# Fitting a nanobody to a BrnT family toxin

How does a binder hold a surface that mixes greasy side chains, exposed backbone and charged groups? Burying hydrocarbon is favorable, but polar atoms stripped of water need new partners. This site on a bacterial BrnT family toxin poses that problem.

The target sequence: MFEWDENKASLNLKKHGISFEKTQSCFSDPGIVMGHDLSHSGNEDRYIGIAKSEAGRILTFIFTIRRARNGKETFRIISSRQASSKERKAYPR

The starting nanobody: QVQLQESGGGLVQAGGSLRLSCAASGRISINANRGWYRQAPGKERELVATIPLPGRPTYADSVRGRFTIARDNAKNTVYLQMNSLNPEDTAVYYCNANELDSRTLEILDYWGQGTQVTVSS

Backbone model:
């Protein structure tokens, strides 16, 4: 299950040319890698992901995870962009 | 300090069942890709099952339909339910986790010390 702030999605599309819908497709990529976004010191844990979108581009995206009592997980997409050269090297083939 | 700890191995008769557990501690994210591998004597370590957080579990063909991988996020623990065991399943089973280090952009790869599973005929 996925969610996001629509204002942030619109700003991200304008700034980076990447929709959060396209970013959602990255979560179906079996090659996805993710870890804690240690650069963030706010109230919520943030994660960085690197994965290939359905369109074949490797994206770097920031998200949070919310877990319901029934164990269902909701991924909240915060930002997304094309992966840098350095970030692409972390993506497995 | 132990990052991944397996438990639940042992001796079981053919046709029996075991459940392996892999508890993660420290900084290993509950969102890391988790998996089980095994190594029989004289053989290479092979993938048994994976459970990525956003994706569906995957299984080696040799265990599909008999083994089930599951995740308990509250305990940061991954399980491998092994049913219909046969002697060919005898091996040391290792749990694995990997995650991206956001500072260095390297993949951090963690392995447990292994737990022995022996299936007698």
């Amino acid at each position: 299950m996925f969610e996001w702030d629509e204002n942030k999605a619109s700003l991200n599309l304008k700034k980076h040319g990447i929709s959060f819908e396209k970013t959602q497709s990255c979560f179906s990529d079996p090659g996805i890698v993710m870890g804690h976004d240690l650069s963030h010191s706010g109230n919520e844990d943030r994660y960085i992901g690197i994965a290939k979108s359905e369109a074949g581009r490797i994206l770097t995206f920031i998200f949070t995870i919310r877990r319901a009592r029934n164990g269902k997980e909701t991924f909240r997409i915060i930002s997304s962009r094309q992966a840098s050269s350095k970030e692409r090297k972390a993506y497995p083939r | 300090q132990v990052q991944l700890q397996e438990s639940g191995g042992g001796l079981v008769q053919a046709g029996g069942s075991l459940r392996l557990s892999c508890a993660a501690s420290g900084r290993i994210s509950i969102n890391a890709n988790r998996g089980w591998y095994r190594q029989a004597p004289g053989k290479e370590r092979e993938l048994v099952a994976t459970i990525p957080l956003p994706g569906r579990p995957t299984y080696a063909d040799s265990v599909r339909g008999r083994f089930t991988i599951a995740r308990d996020n509250a305990k940061n623990t991954v399980y491998l339910q092994m049913n219909s065991l046969n002697p060919e399943d005898t091996a040391v089973y290792y749990c694995n986790a990997n995650e991206l280090d956001s500072r260095t952009l390297e993949i951090l790869d963690y392995w447990g010390q292994g737990t022995q599973v022996t299936v007698s005929s």

Every structure and effect described here is computed rather than measured. Numbering is sequential along each chain, with no antibody scheme.

Initially, the binder's CDR1 loop meets target Ile32 and Tyr47, CDR2 covers target Phe27, Met34 and Phe75, and CDR3 follows the strand containing Met34. Each step mutates the baseline, the best design so far.

## Step 1

Following L100F/S102M, how does the binder compare with the baseline? It is predicted to bind far worse. In the baseline, binder Leu100 pairs its backbone with target Met34 and nestles against target Ile48 and Ile50, while binder Ser102 hydrogen-bonds to the backbone of target His36 and Leu38. The mutant has no reliable pose, so crowding and loss of the hydroxyl are only possible causes.

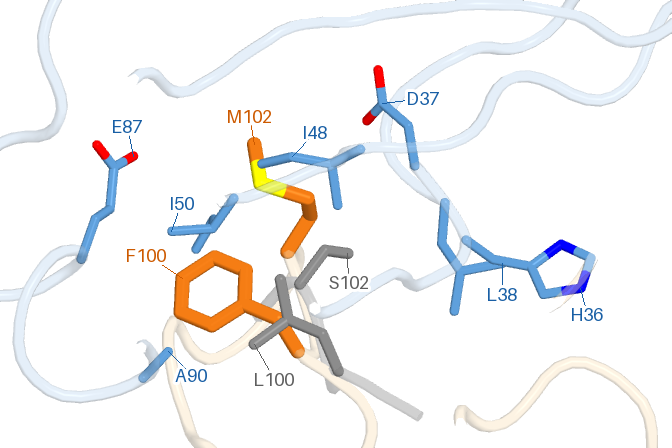
L100F/S102M near target His36, Leu38, Ile48 and Ile50, with old side chains gray, new ones orange and target residues blue. Each close-up shows one of several predicted models, with close polar atoms joined by dashes; the text counts only contacts that most of the models share.

## Step 2

How does S29N/L100R change affinity? The prediction is a steep drop. Binder Ser29 only grazes target Tyr47, so suspicion falls on placing charged arginine in leucine's greasy seat, though no dependable pose confirms this.

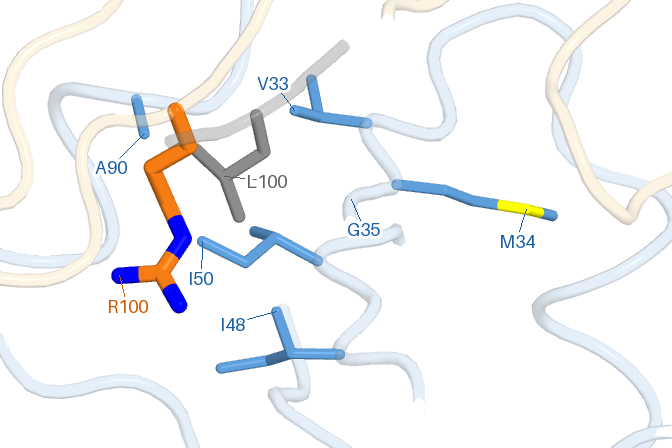
L100R beside target Met34, Ile48 and Ile50.

## Step 3

Does I30L/T104V hurt binding? No, predicted binding is essentially unchanged. Neither binder position holds the target firmly before or after, which may explain the tolerance. Binder Ser102 loses its bond to target Leu38, and the baseline stays.

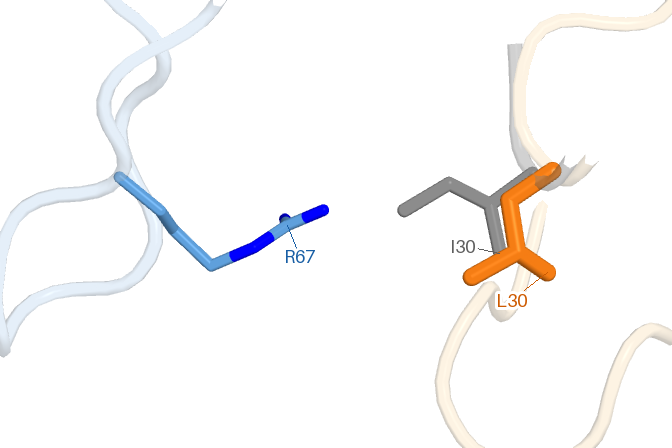
I30L with target Arg67.

## Step 4

Does S102D/L105G weaken or strengthen the grip? It greatly weakens the modelled grip, leaving the pose uncertain. Aspartate cannot donate a hydrogen bond as serine does, and glycine lacks the side chain that binder Leu105 rests on target Lys86 and Glu87. Either loss could matter.

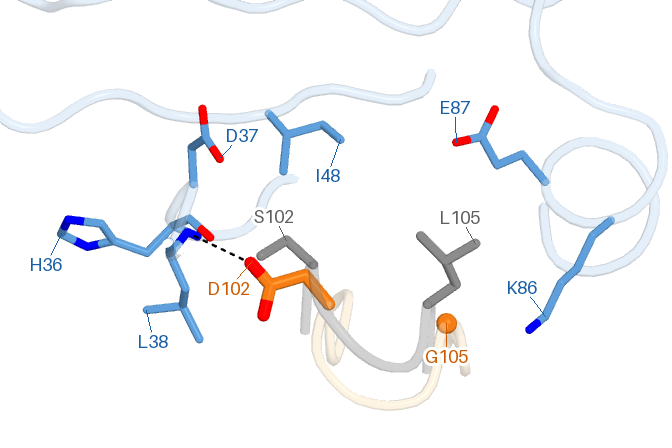
S102D/L105G near target His36, Leu38, Lys86 and Glu87.

## Step 5

How does L100F/S102L measure up against the baseline? Computed binding is far worse. As in step 1, no trustworthy pose emerges. Both variants put a ring at binder position 100 and remove the hydroxyl at 102, so the two effects remain entangled.

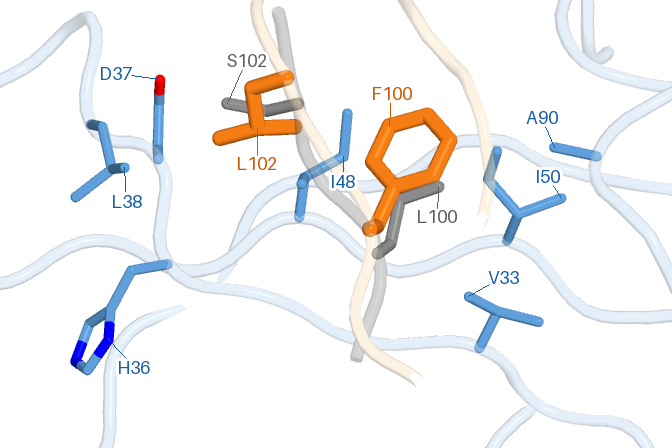
L100F/S102L among target His36, Leu38, Ile48 and Ile50.

## Step 6

What does L100N/S102L do to affinity? It is expected to lower it sharply. The binder now offers a polar amide to target Ile48 and Ile50, and hydrocarbon to the target backbone. Both plausibly mismatch their surroundings, but the new contacts cannot be assigned.

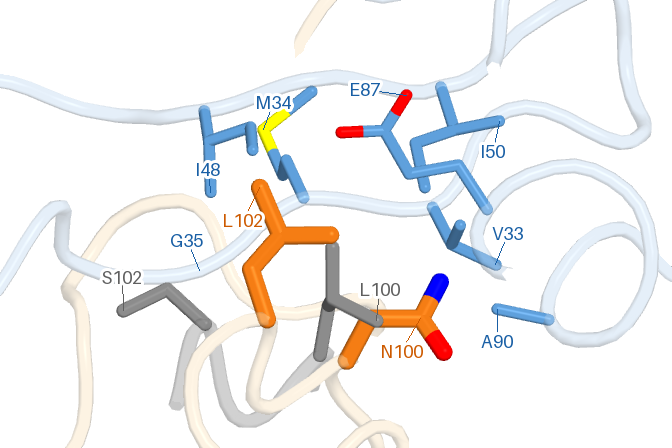
L100N/S102L laid onto the earlier design's pose, near target Met34, Ile48 and Ile50.

## Step 7

Does P54L/L100R harm binding? Yes, severely, in the prediction. Binder Pro54 normally lies against target Phe27 and Met34, whereas this mutant cannot be placed reliably. Arginine at binder position 100, shared with step 2, is again a suspect.

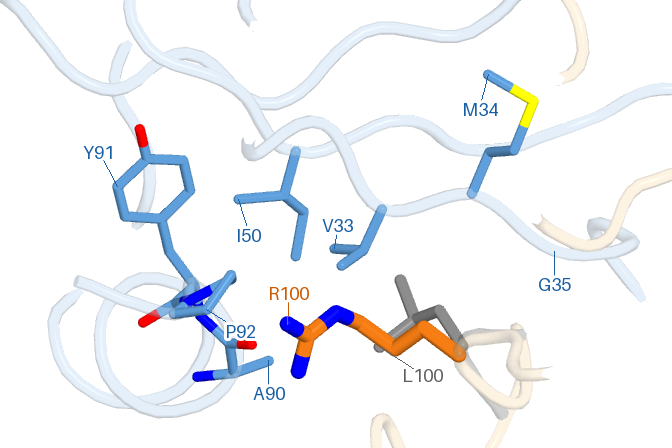
L100R laid onto the earlier design's pose, beside target Met34, Ile50 and Ala90.

## Step 8

Does P54G/L100Y/S102G/L105A loosen or tighten the hold? It loosens the predicted hold, though less drastically than step 7. Three contacting binder side chains shrink or vanish while Leu100 becomes a bulky phenol. With the pose unresolved, the milder loss goes unexplained.

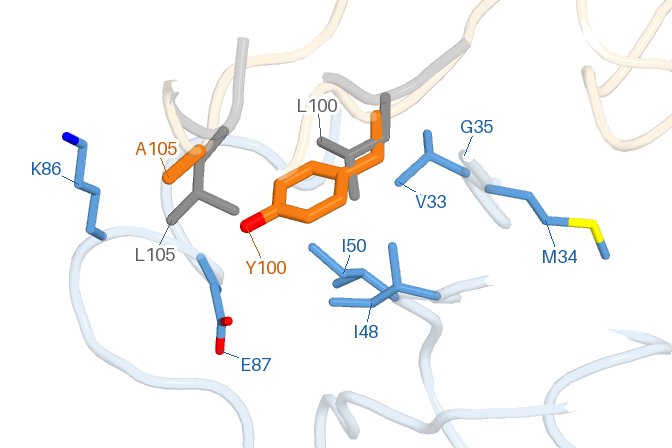
L100Y/L105A near target Ile48, Ile50, Lys86 and Glu87.

## Step 9

With N31V/L53Y, how does binding compare with the baseline? It is predicted to be far better. Binder Val31 gives up asparagine's hydrogen bond to target Tyr47 but lies against target Met34, Gly35, Tyr47 and Phe63. Binder Tyr53 keeps leucine's contact with target Phe75, reaches target Ile65 and hydrogen-bonds to target Glu73. Binder Pro54 also gains target Phe63.

Valine seems suited to this largely nonpolar patch, while tyrosine offers both a ring to bury and a hydroxyl for the neighboring acid. They share the credit, and both enter the baseline.

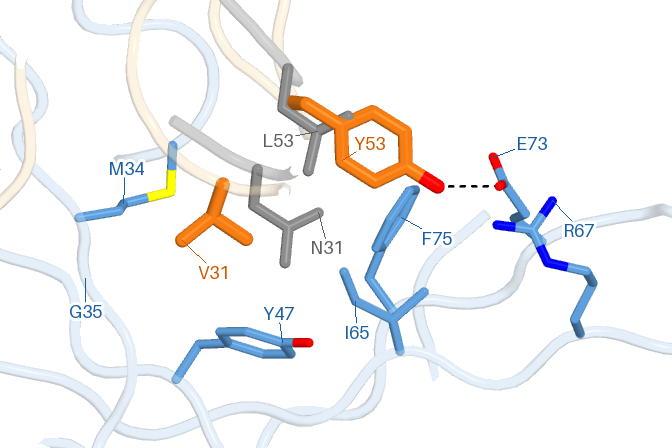
N31V/L53Y against target Met34, Tyr47, Ile65, Glu73 and Phe75.

## Step 10

How does S29G/E99D alter affinity? Computed affinity falls a long way. Glycine loses binder Ser29's faint contacts around target His36, binder Asp99 only skims the target, as glutamate does, and binder Pro54 leaves target Phe63. These small shifts do not explain so large a loss.

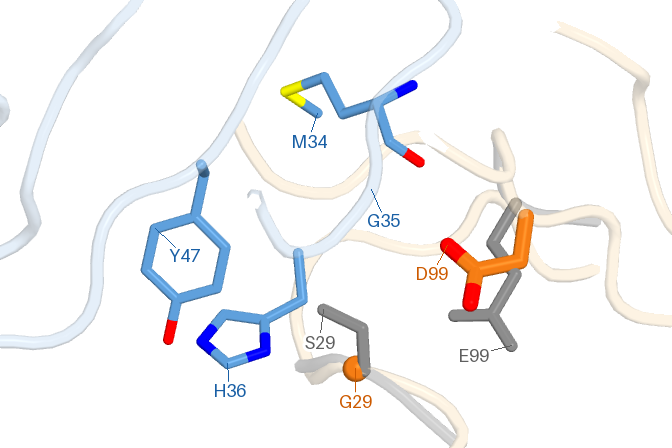
S29G/E99D near target Met34, Gly35, His36 and Tyr47.

## Step 11

Does Y53A/P54F/S102A/L105G hurt binding? Yes, the predicted damage is large. Binder Ala53 loses tyrosine's contacts with target Ile65, Glu73 and Phe75. Binder Ala102 trades hydrogen bonds for contact with target Asp37 and Ile48, and binder Gly105 releases target Lys86 and Glu87. Binder Phe54 retains proline's partners, so the three truncations look likelier causes.

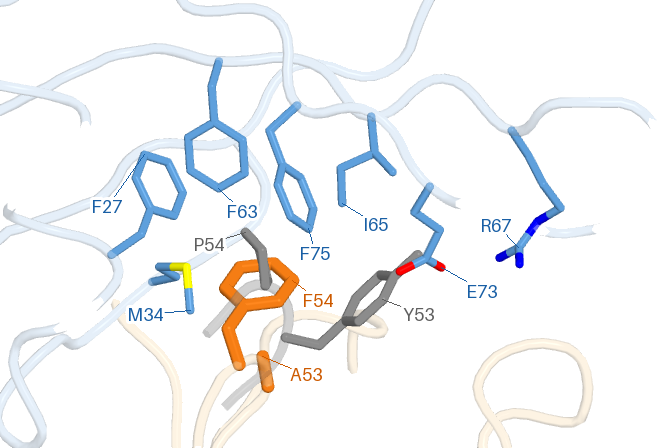
Y53A/P54F among target Phe27, Phe63, Glu73 and Phe75.

## Step 12

Is the grip weaker or stronger after L100A/S102N? The modelled grip is much weaker, and no convincing pose remains. Alanine is probably too short to fill leucine's place against target Ile48 and Ile50, and asparagine may not reproduce serine's bonding geometry.

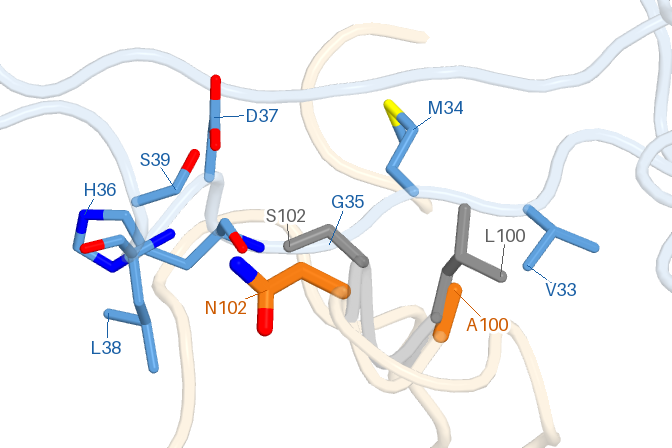
L100A/S102N along target Met34, His36 and Leu38.

## Step 13

Where does V31P/L100I leave the binder relative to the baseline? Far behind in predicted binding. Binder Ile100 preserves the backbone bond to target Met34 but loses target Ile48, suggesting that the side chain's branch point matters. Binder Pro31 exchanges target Gly35 for Ile65 and may reshape its loop. Binder Ser29 gains contacts, while binder Pro54 loses target Met34 and Phe63.

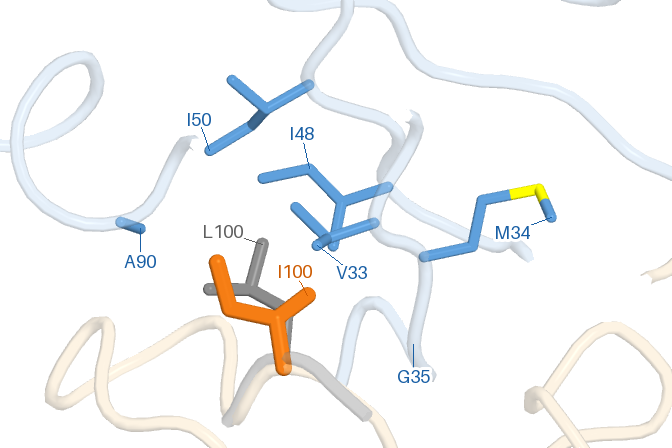
L100I beside target Met34, Ile48 and Ile50.

## Step 14

What happens to affinity with Y53K/L100I? It is expected to fall. Binder Lys53 forms a salt bridge with target Glu73 and still meets target Phe75, but gives up Ile65. Binder Ile100 again misses target Ile48. The charge pair apparently cannot repay the lost nonpolar contact.

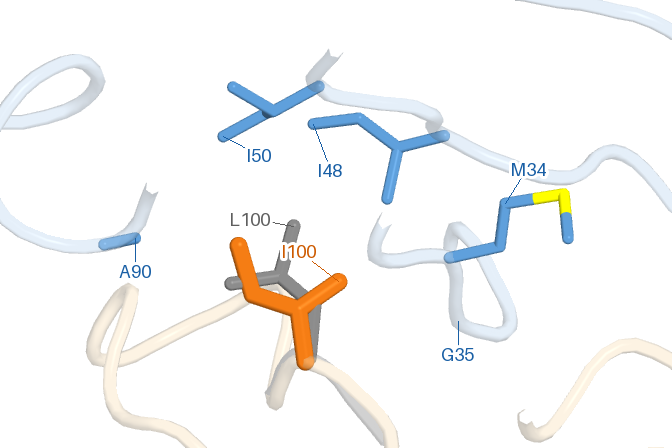
L100I with target Met34, Gly35, Ile48 and Ile50.

## Step 15

Does P52T/P57T impair binding? No, it helps in the prediction. Binder Thr52 keeps proline's contact with target Ile32 and adds target Pro30, while binder position 57 remains without a lasting partner. Binder Arg56 now meets target Pro30 and bonds to the backbone of target Ser28.

Removing two prolines may let CDR2 settle differently, despite some lost contact with target Tyr47 and Phe63. Both mutations join the baseline.

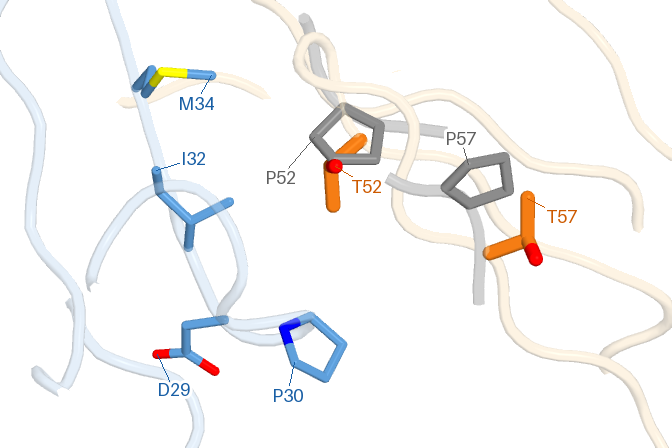
P52T/P57T near target Asp29, Pro30 and Ile32.

## Step 16

Does V31F/Y53A/S102A/R103E strengthen or weaken the hold? It weakens the computed hold greatly. Binder Phe31 reaches target Ile65 but abandons target Met34 and Gly35. The alanines remove hydrogen bonds to target Glu73 and His36, and binder Glu103 loses arginine's light touch on target Leu38. Step 11 shares both alanines, which points toward them without isolating either.

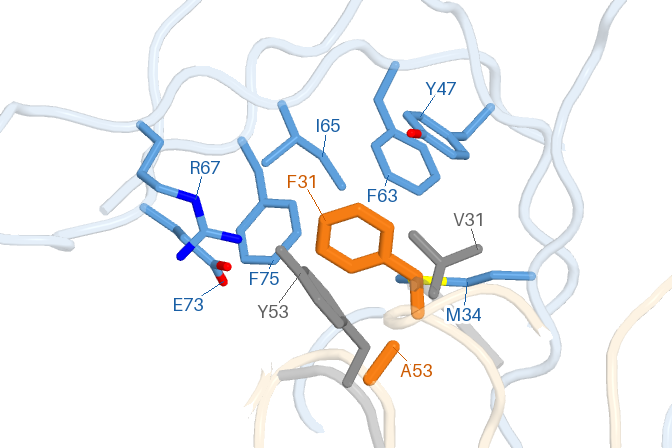
V31F/Y53A among target Met34, Tyr47, Ile65 and Glu73.

## Step 17

After I30P/P54F/R56N/N98S, how does the binder compare with the baseline? It is predicted to bind better. Binder Phe54 adds target Phe63 to proline's partners, target Phe27, Met34 and Phe75. Binder Asn56 bonds to the target backbone at Phe27, where arginine uses Ser28. Binder Pro30 and Ser98 make little or no contact.

A phenyl ring plausibly suits this aromatic cluster, and the truncations in step 11 may have masked its value. All four mutations are carried forward.

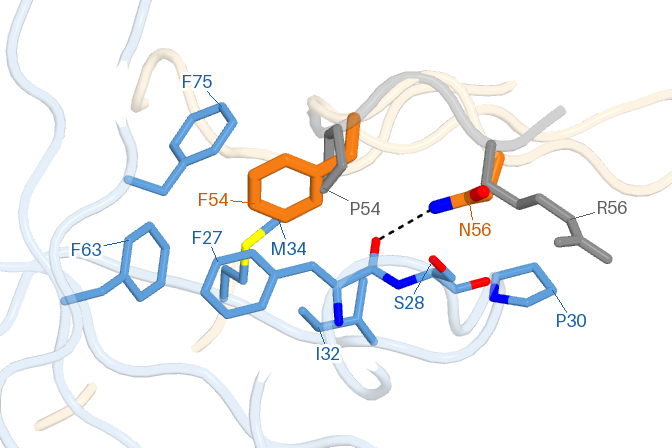
P54F/R56N against target Phe27, Ser28, Met34, Phe63 and Phe75.

## Step 18

How does P30T/Y53N/F54L/L100I affect affinity? Predicted affinity drops steeply. Binder Asn53 meets target Met34 instead of tyrosine's partners, binder Leu54 loses target Met34 and Phe63, and binder Ile100 loses target Ile48. Binder Thr30 has no stable contact. Although binder Val31 regains target Phe63, thinner packing overall probably accounts for the result.

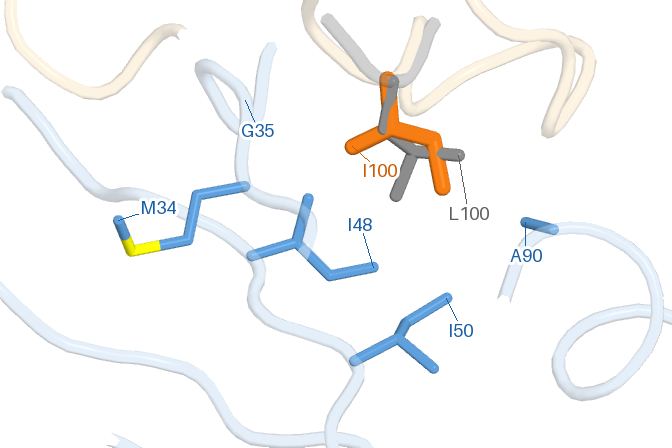
L100I near target Met34, Ile48, Ile50 and Ala90.

## Step 19

Does F54H/I107L hurt binding? Yes, modelled binding is worse. Binder Leu107 keeps isoleucine's contact with target Val33, but binder His54 holds only target Phe27 and Phe75, and binder Tyr53 slips off target Ile65. The smaller, more polar ring seems the likelier cause, and the baseline stands.

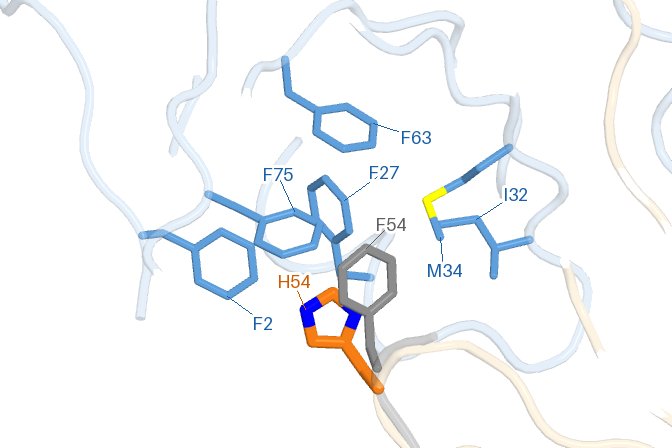
F54H among target Phe27, Met34, Phe63 and Phe75.

## What does this target want?

The best design comes from step 17. It carries I30P/N31V/P52T/L53Y/P54F/R56N/P57T/N98S and is predicted to bind far better than the start, with a confidently modelled interface.

Its sequence: QVQLQESGGGLVQAGGSLRLSCAASGRISPVANRGWYRQAPGKERELVATITYFGNTTYADSVRGRFTIARDNAKNTVYLQMNSLNPEDTAVYYCNASELDSRTLEILDYWGQGTQVTVSS

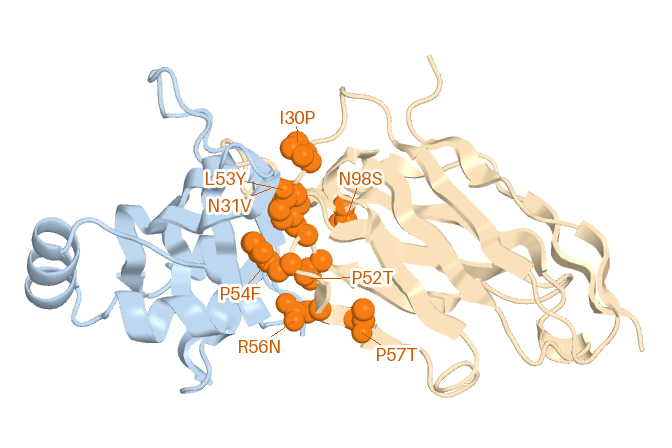
The final complex, with the target pale blue, the binder pale orange and side chains that differ from the start as orange spheres.

Because mutations always come in groups here, each preference is an inference. In the binder's CDR3, the predictions favor keeping Leu100 against target Met34, Ile48 and Ile50, a small hydrogen-bond donor at 102 for the target backbone, and Leu105 against target Lys86 and Glu87.

In CDR1 and CDR2, they favor compact, nonpolar Val31 beside target Tyr47, Tyr53 spanning target Ile65, Glu73 and Phe75, and Phe54 in the target's aromatic cluster. Binder Thr52 and Asn56 extend the interface around target Pro30.

The predictions argue against shrinking the binder's rings at 53 and 54, removing the hydroxyl at 102 or trimming 105. Above all, they discourage replacing binder Leu100: every variant that does so fares worse, whether the substitute is larger, smaller, polar, charged or just differently branched.